The target is a flavoprotein from Micromonospora.

Target sequence: MPGKTRSPVLHLVVCGTGPAAELAPFITACQDLCWQVHVITTPEAAGREDHARLADLTHHPVRPDERAEALHPLPPADAFAVAPASFDLVNRWAYGFNDSLALRLLNEATAVGLPVVAVPAPEPALARHPAFAESLERLRHWGVTVTAPAVGHPGPWEAAARVVSTWTRFARVPAQPSPERARDAEDLATQPG

Starting minibinder: MRFNFDEDIDDFIYKGLSDYGKEQGFSPEETAELIRENKEIMRRFLRIRAKNYGEDFLEELIR

In silico complex, binder last:
């Protein structure tokens, strides 16, 4: 019988410029799969999202910057979703820019290799820019799951929810690692050989 | 009863994705595609969990 477990943590990076109509169903779908959802907004999304509404939906504060994270620290993430993923965020992320909370967290997740799903939503005028395609390929090379921009069914948000669904089976974690287990596992490493 | 991460993880991933495909009503061909698309992502995910939470926890998860 395993020890105590907790719901896995999904960090949801929001950087869209459009309406959040699909965001609530996506969050609800993840919660139905037993994920805790913590929203981080990018600077370009700041002031455009109803933070109070998102906090009510997720039951957690929205984090737009590092000051907000310092007041309400994020729990460690088990996985990430970036939805919608803007042209600017994708390009900055693909080249390691690290000048926002969202980018810092995504770069750390990428370095560790956590599961990440990104839902690209570039402005139509920028969607075919070669730098964007190159950036998406860099993310894929690092193991990020990038949904197709799709019309019809399922849409890209439903596709992202299906990706999270496949992760769910493998996502259980202990309720809290013991501080003693956080150090090297040996109390008194007394046996050389 | 020694845990072999690579062998035990691959078996767990295969079984977990196969069961998921059956639960979703996928044909055998669709389930095979699911496994091909997700096997490496899930192997990396479980390696991270083994590093973060120890192989004992992972052994319990796999069971």
């Amino acid at each position: 019988m395993p020890g105590k477990t907790r719901s896995p943590v999904l960090h949801l990076v929001v950087c869209g410029t459009g309406p959040a109509a699909e965001l609530a169903p996506f969050i609800t779908a993840c919660q139905d799969l037993c994920w805790q959802v913590h929203v981080i907004t990018t600077p370009e999304a700041a002031g455009r999202e109803d933070h109070a509404r998102l906090a009510d939906l997720t039951h957690h504060p929205v984090r737009p910057d590092e000051r907000a994270e310092a007041l309400h620290p994020l729990p460690p993430a088990d996985a990430f979703a970036v939805a919608p993923a803007s042209f600017d965020l994708v390009n900055r992320w693909a080249y390691g820019f690290n000048d926002s909370l969202a980018l810092r967290l995504l770069n750390e997740a990428t370095a560790v290799g956590l599961p990440v799903v990104a839902v690209p939503a570039p402005e139509p005028a920028l969607a075919r820019h070669p730098a964007f395609a190159e950036s998406l390929e860099r993310l894929r090379h690092w193991g990020v799951t990038v949904t197709a921009p799709a019309v019809g069914h399922p849409g890209p948000w439903e596709a992202a929810a299906r990706v999270v669904s496949t992760w769910t089976r493998f996502a259980r974690v202990p309720a809290q690692p013991s501080p003693e287990r956080a150090r090297d596992a040996e109390d008194l490493a007394t046996q050389p050989g | 009863m020694r845990f072999n991460f690579d062998e035990d993880i691959d078996d767990f991933i295969y079984k977990g994705l196969s069961d998921y495909g059956k639960e979703q009503g996928f044909s055998p061909e669709e389930t095979a595609e699911l496994i091909r698309e997700n096997k490496e992502i899930m192997r990396r995910f479980l390696r991270i969990r083994a590093k973060n939470y120890g192989e004992d926890f992972l052994e319990e998860l796999i069971r």

Every structure and binding outcome here comes from computation, not from experimental measurement.

Binder I48, in helix 2, rests against target V112, G113 and L114, while binder R49 forms a salt bridge with D78 and hydrogen bonds to the F170 and A171 backbone. What does I48V/R49K do?

The pair outperforms the start in silico and becomes the running best. V48 keeps V112 and L114, and K49 keeps A171 but gives up the salt bridge. Elsewhere, binder I13 reaches target F170, binder F45 reaches D78, and binder R44 moves its hydrogen bond from the G113 backbone to that of W142. The smaller side chains may let the helix settle better, though neither mutation can be credited alone.

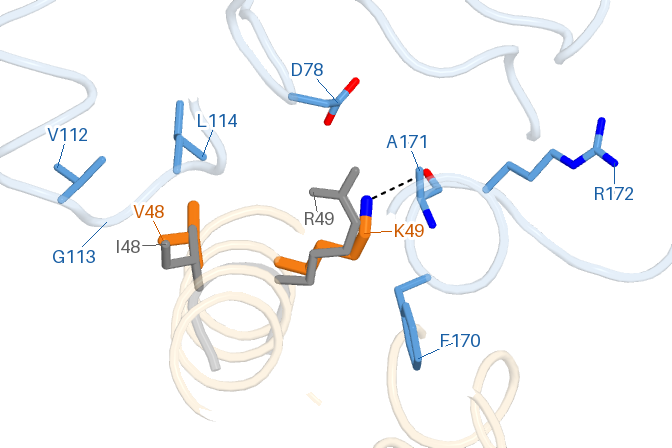
I48V/R49K with target D78, V112, L114 and A171, showing old side chains in gray, new ones in orange and target residues in blue. The close-ups each come from a single predicted structure, whose polar contacts are dashed; the text follows the consensus of the predictions, so the two can differ.

In helix 1, binder Y20 lies against target S165 and T166. How does Y20P fare?

It underperforms the running best in silico by a wide margin. P20 makes no lasting target contact, and the backbone hydrogen bond from binder G16 to target R169 disappears. Proline removes the aromatic surface and probably distorts the helix too.

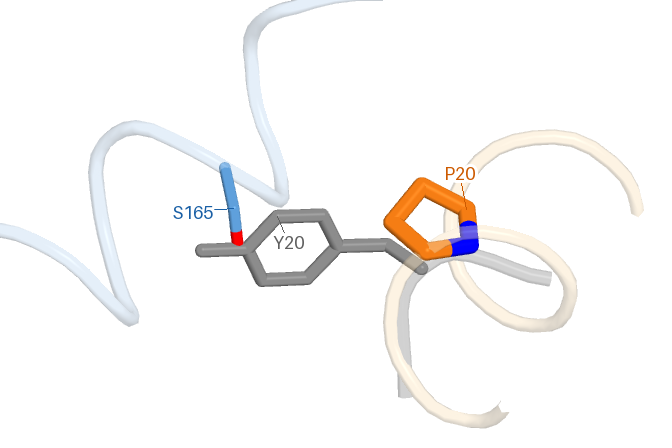
Y20P near target S165, with the old binder laid onto the new pose.

Binder F45, in helix 2, sits among target D78, P115, F170 and A171. What follows from F45R?

This variant falls far below the running best in silico, and it cannot be placed reliably on the target. Despite the nearby D78, the site is largely nonpolar, so burying a charge in place of a ring is likely costly.

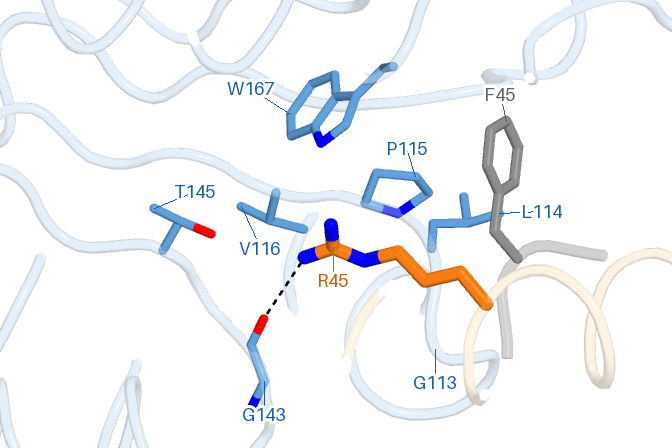
F45R with target L114, P115, T145 and W167.

Binder E23, in helix 1, forms a salt bridge with target R169, and binder M42, in helix 2, touches P115, W167 and F170. Where does E23D/M42V land?

In silico, it underperforms the running best. D23 keeps the salt bridge, V42 touches only F170, and the binder loses its I13 contact with F170 and its G16 hydrogen bond to R169. Shortening both side chains with nothing to fill the space may loosen the fit.

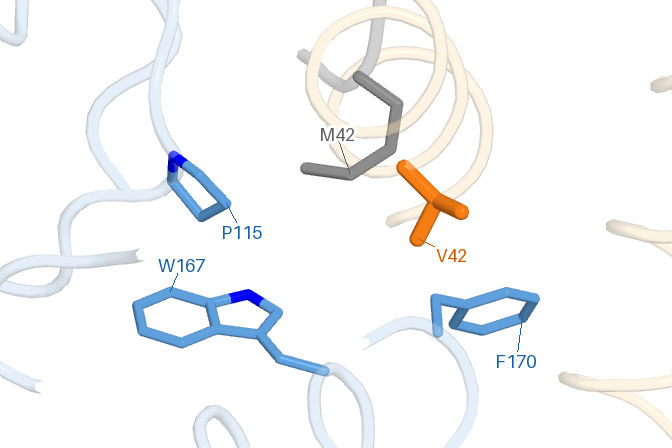
M42V beside target P115, W167 and F170.

Binder L17, in helix 1, leans on target F170. What is the effect of L17Y?

The mutation underperforms in silico. Y17 keeps F170 and adds both contact with target T166 and a hydrogen bond to its backbone, so the contacts do not explain the decline.

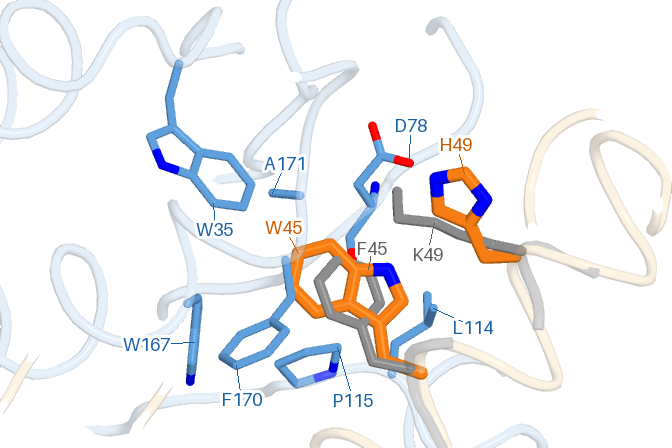
F45W/K49H is introduced below.

Correction aside, the trial order requires F45W/K49H before L17Y. Binder F45 contacts target D78, P115, F170 and A171, and binder K49 touches A171 and bonds to its backbone. That pair underperforms the running best heavily in silico, with no dependable placement and no way to divide the blame between its mutations.

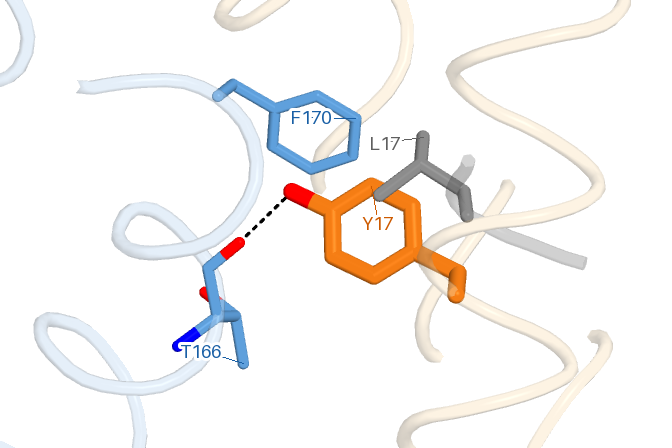
L17Y beside target T166 and F170.

Binder F12, also in helix 1, meets target F170. Does F12Y change anything?

It performs about level with the running best in silico, so F12 stays. Y12 makes the same contact with F170, which suggests that the ring does the work and the added hydroxyl matters little.

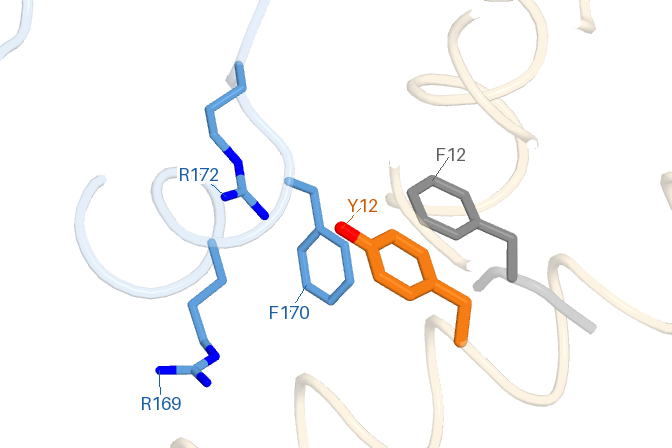
F12Y with target R169, F170 and R172.

Binder L17 touches target F170, and binder Y20 covers S165 and T166. How does L17I/Y20W compare with the running best?

It underperforms by a large margin in silico. I17 retains F170, while W20 spreads over target R162, S165, T166 and R169 and hydrogen bonds to S165. However, binder I13 loses F170 and binder V48 loses L114. The bulkier ring or the branched isoleucine may shift the binder, so that local gains come at a cost elsewhere.

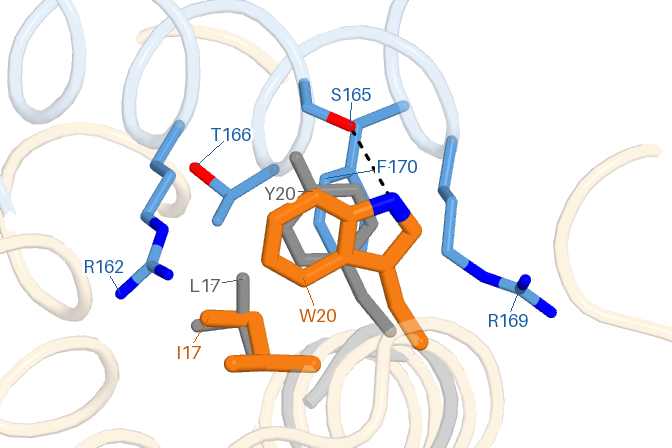
L17I/Y20W with target R162, S165, T166, R169 and F170, the old binder laid onto the new pose.

Binder E23 pairs with target R169, while binder Y53, in helix 2, only grazes R6 and D78. What comes of E23M/Y53R?

The variant greatly underperforms in silico, and its position on the target is uncertain. Methionine cannot form the salt bridge, and arginine may be repelled by target R6, but the trial does not separate these possibilities.

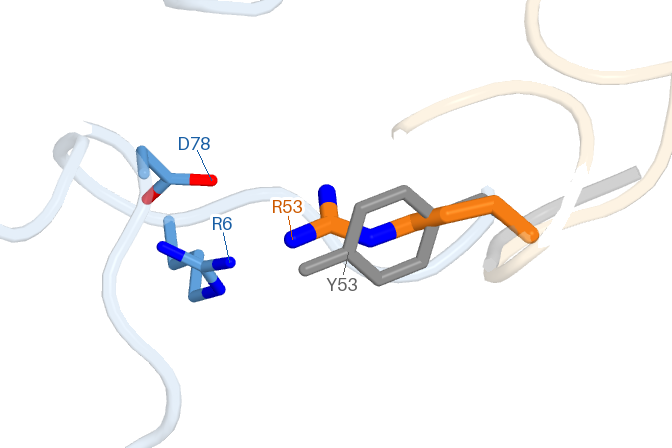
Y53R near target R6 and D78, with the variant laid onto the earlier design's pose.

Binder E60, in helix 3, touches target M1. What happens when E60K reverses its charge?

The two designs roughly tie in silico, and E60 is kept. K60 has no persistent partner on the target. The end of the target chain is probably mobile, so contact there may contribute little.

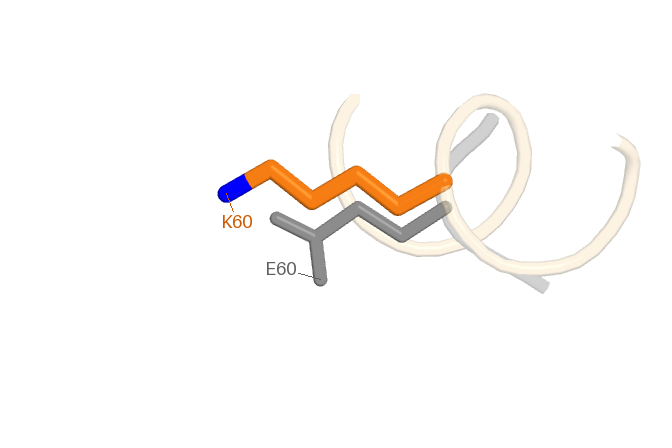
E60K with the old binder laid onto the new pose and no target residue close enough to draw.

Binder I13, in helix 1, contacts target F170, and binder I41, in helix 2, contacts P115. How does I13L/I41V turn out?

Together these mutations underperform the running best in silico. L13 still meets F170, and V41 touches P115 and G143, but binder L46 loses its contact with F170. Even conservative changes may disturb the way the helices close around that ring.

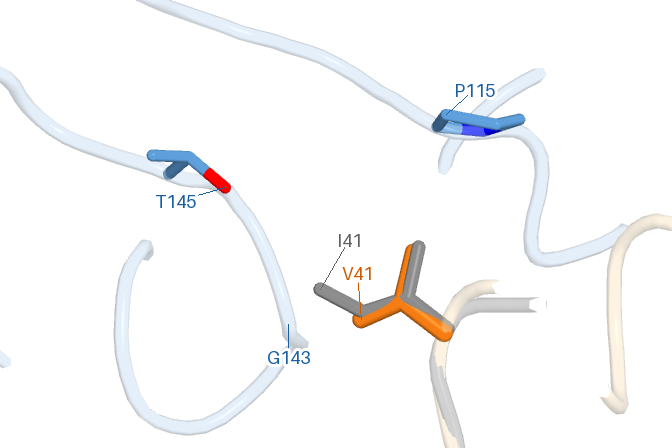
I41V beside target P115, G143 and T145.

Binder N38, in helix 2, makes only glancing contact with target T166. What does N38Q do?

It outperforms the running best in silico and is carried forward with I48V/R49K. Q38 hydrogen bonds to target T145 and W167, and binder I41 gains contact with G143. The extra methylene group apparently brings the amide within reach of partners that asparagine misses.

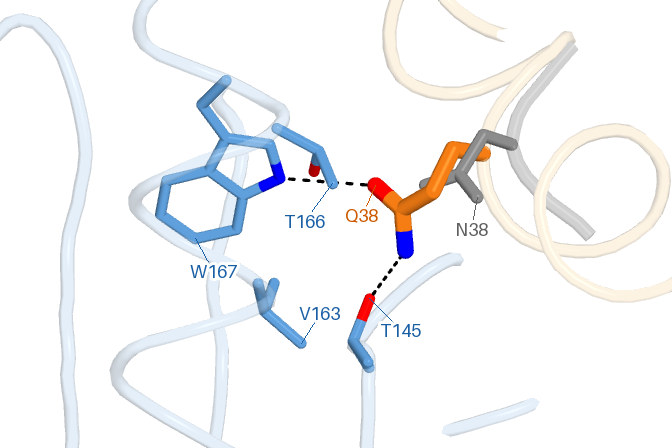
N38Q with target T145, V163, T166 and W167.

With binder Q38 hydrogen bonded to target T145 and W167, how does Q38R fare?

Arginine underperforms glutamine severely in silico. R38 merely brushes T145, V163 and T166, and binder Y20 loses its hydrogen bond to target S165. The site seems to suit a neutral amide of a particular length, which a longer, charged side chain cannot imitate.

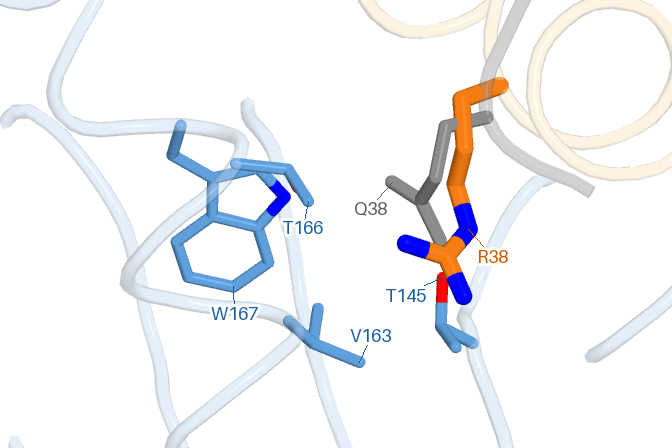
Q38R with target T145, V163, T166 and W167.

Binder Y20 now hydrogen bonds to target S165 and the R162 backbone while lying against S165, T166 and R169, and binder Y53 rests on V173 and P174. What is the result of Y20R/Y53F?

In silico, the pair underperforms the running best by a long way, and no trustworthy arrangement of the complex emerges. Placing arginine between target R162 and R169 plausibly causes repulsion, although a cost from Y53F cannot be excluded.

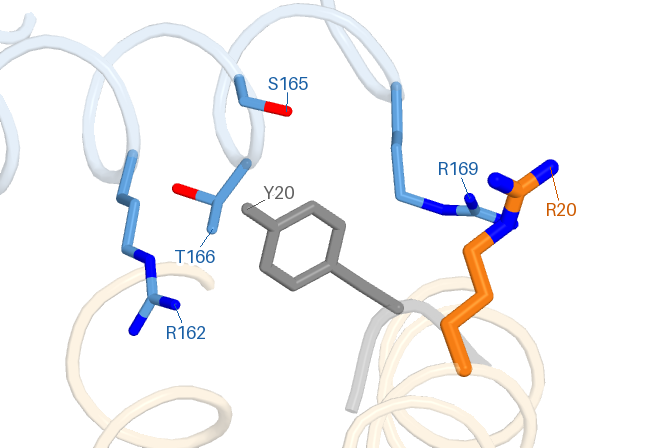
Y20R near target R162, S165, T166 and R169, with the variant laid onto the earlier design's pose.

Binder F57, in helix 3, lies along target R172, V173 and P174. Where does F57M leave the design?

The design underperforms sharply in silico, with no reliable placement on the target. Methionine is also hydrophobic, so the flat, rigid shape of the ring is probably what suits this loop.

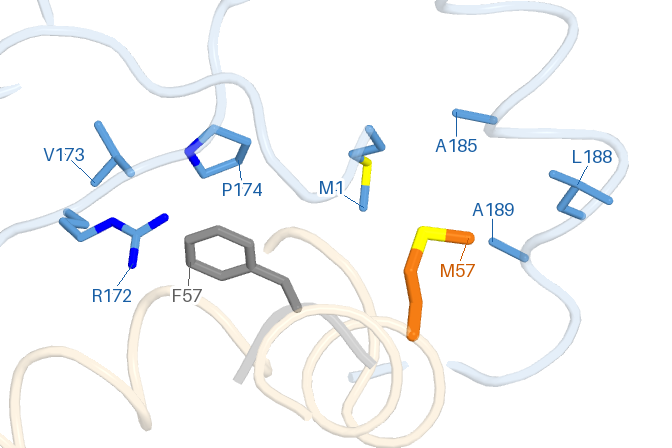
F57M near target R172, V173 and P174, with the variant laid onto the earlier design's pose.

Binder M42 touches target P115, W167 and F170, and binder F45 touches D78, P115, F170 and A171. What does M42I/F45W bring?

This pair outperforms the running best in silico and replaces it. I42 touches only F170, while W45 contacts target W35, P115, W167, F170 and A171 and hydrogen bonds to the D78 backbone. Binder K49 trades A171 for a hydrogen bond to the F170 backbone, and binder L46 loses F170. Isoleucine may make room for the larger ring, which takes over the contact with W167. Since F45W fares poorly alongside K49H in an earlier design, its value appears to depend on its neighbors.

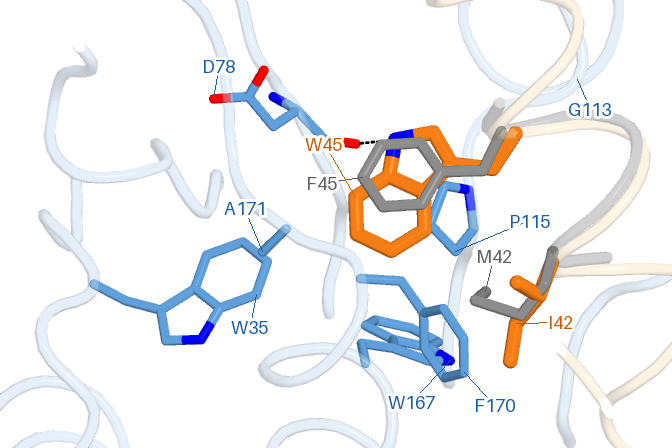
M42I/F45W with target W35, D78, P115, W167, F170 and A171.

The overall best design carries N38Q/M42I/F45W/I48V/R49K. It far outperforms the start in silico, and its interface is predicted with confidence.

Final sequence: MRFNFDEDIDDFIYKGLSDYGKEQGFSPEETAELIREQKEIIRRWLRVKAKNYGEDFLEELIR

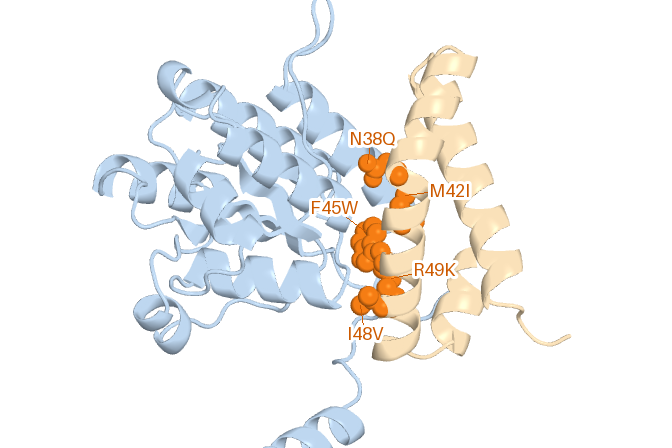
The whole final complex, with the target in pale blue, the binder in pale orange and side chains that differ from the start as orange spheres.

The predictions favor a binder that surrounds target F170 with nonpolar side chains, here F12, L17, I42 and W45. Binder position 45 suits an aromatic ring, with tryptophan favored when paired with isoleucine at 42. Glutamine at 38 reaches target T145 and W167, and valine at 48 with lysine at 49 is favored as a pair. On one flank, the best design keeps tyrosine at 20 against target S165 and T166 and glutamate at 23 beside R169. On the other, phenylalanine at 57 covers the target loop from R172 to P174. Binder position 12 tolerates tyrosine, and position 60 tolerates lysine.

The predictions disfavor proline at binder position 20, arginine at 38 or 45, tyrosine at 17 and methionine at 57. Paired mutations that replace Y20, E23 or I13 also fare worse, as does F45W/K49H, though the blame within each pair is unresolved. Added contacts alone do not ensure better predicted binding, so each side chain is best judged together with its neighbors.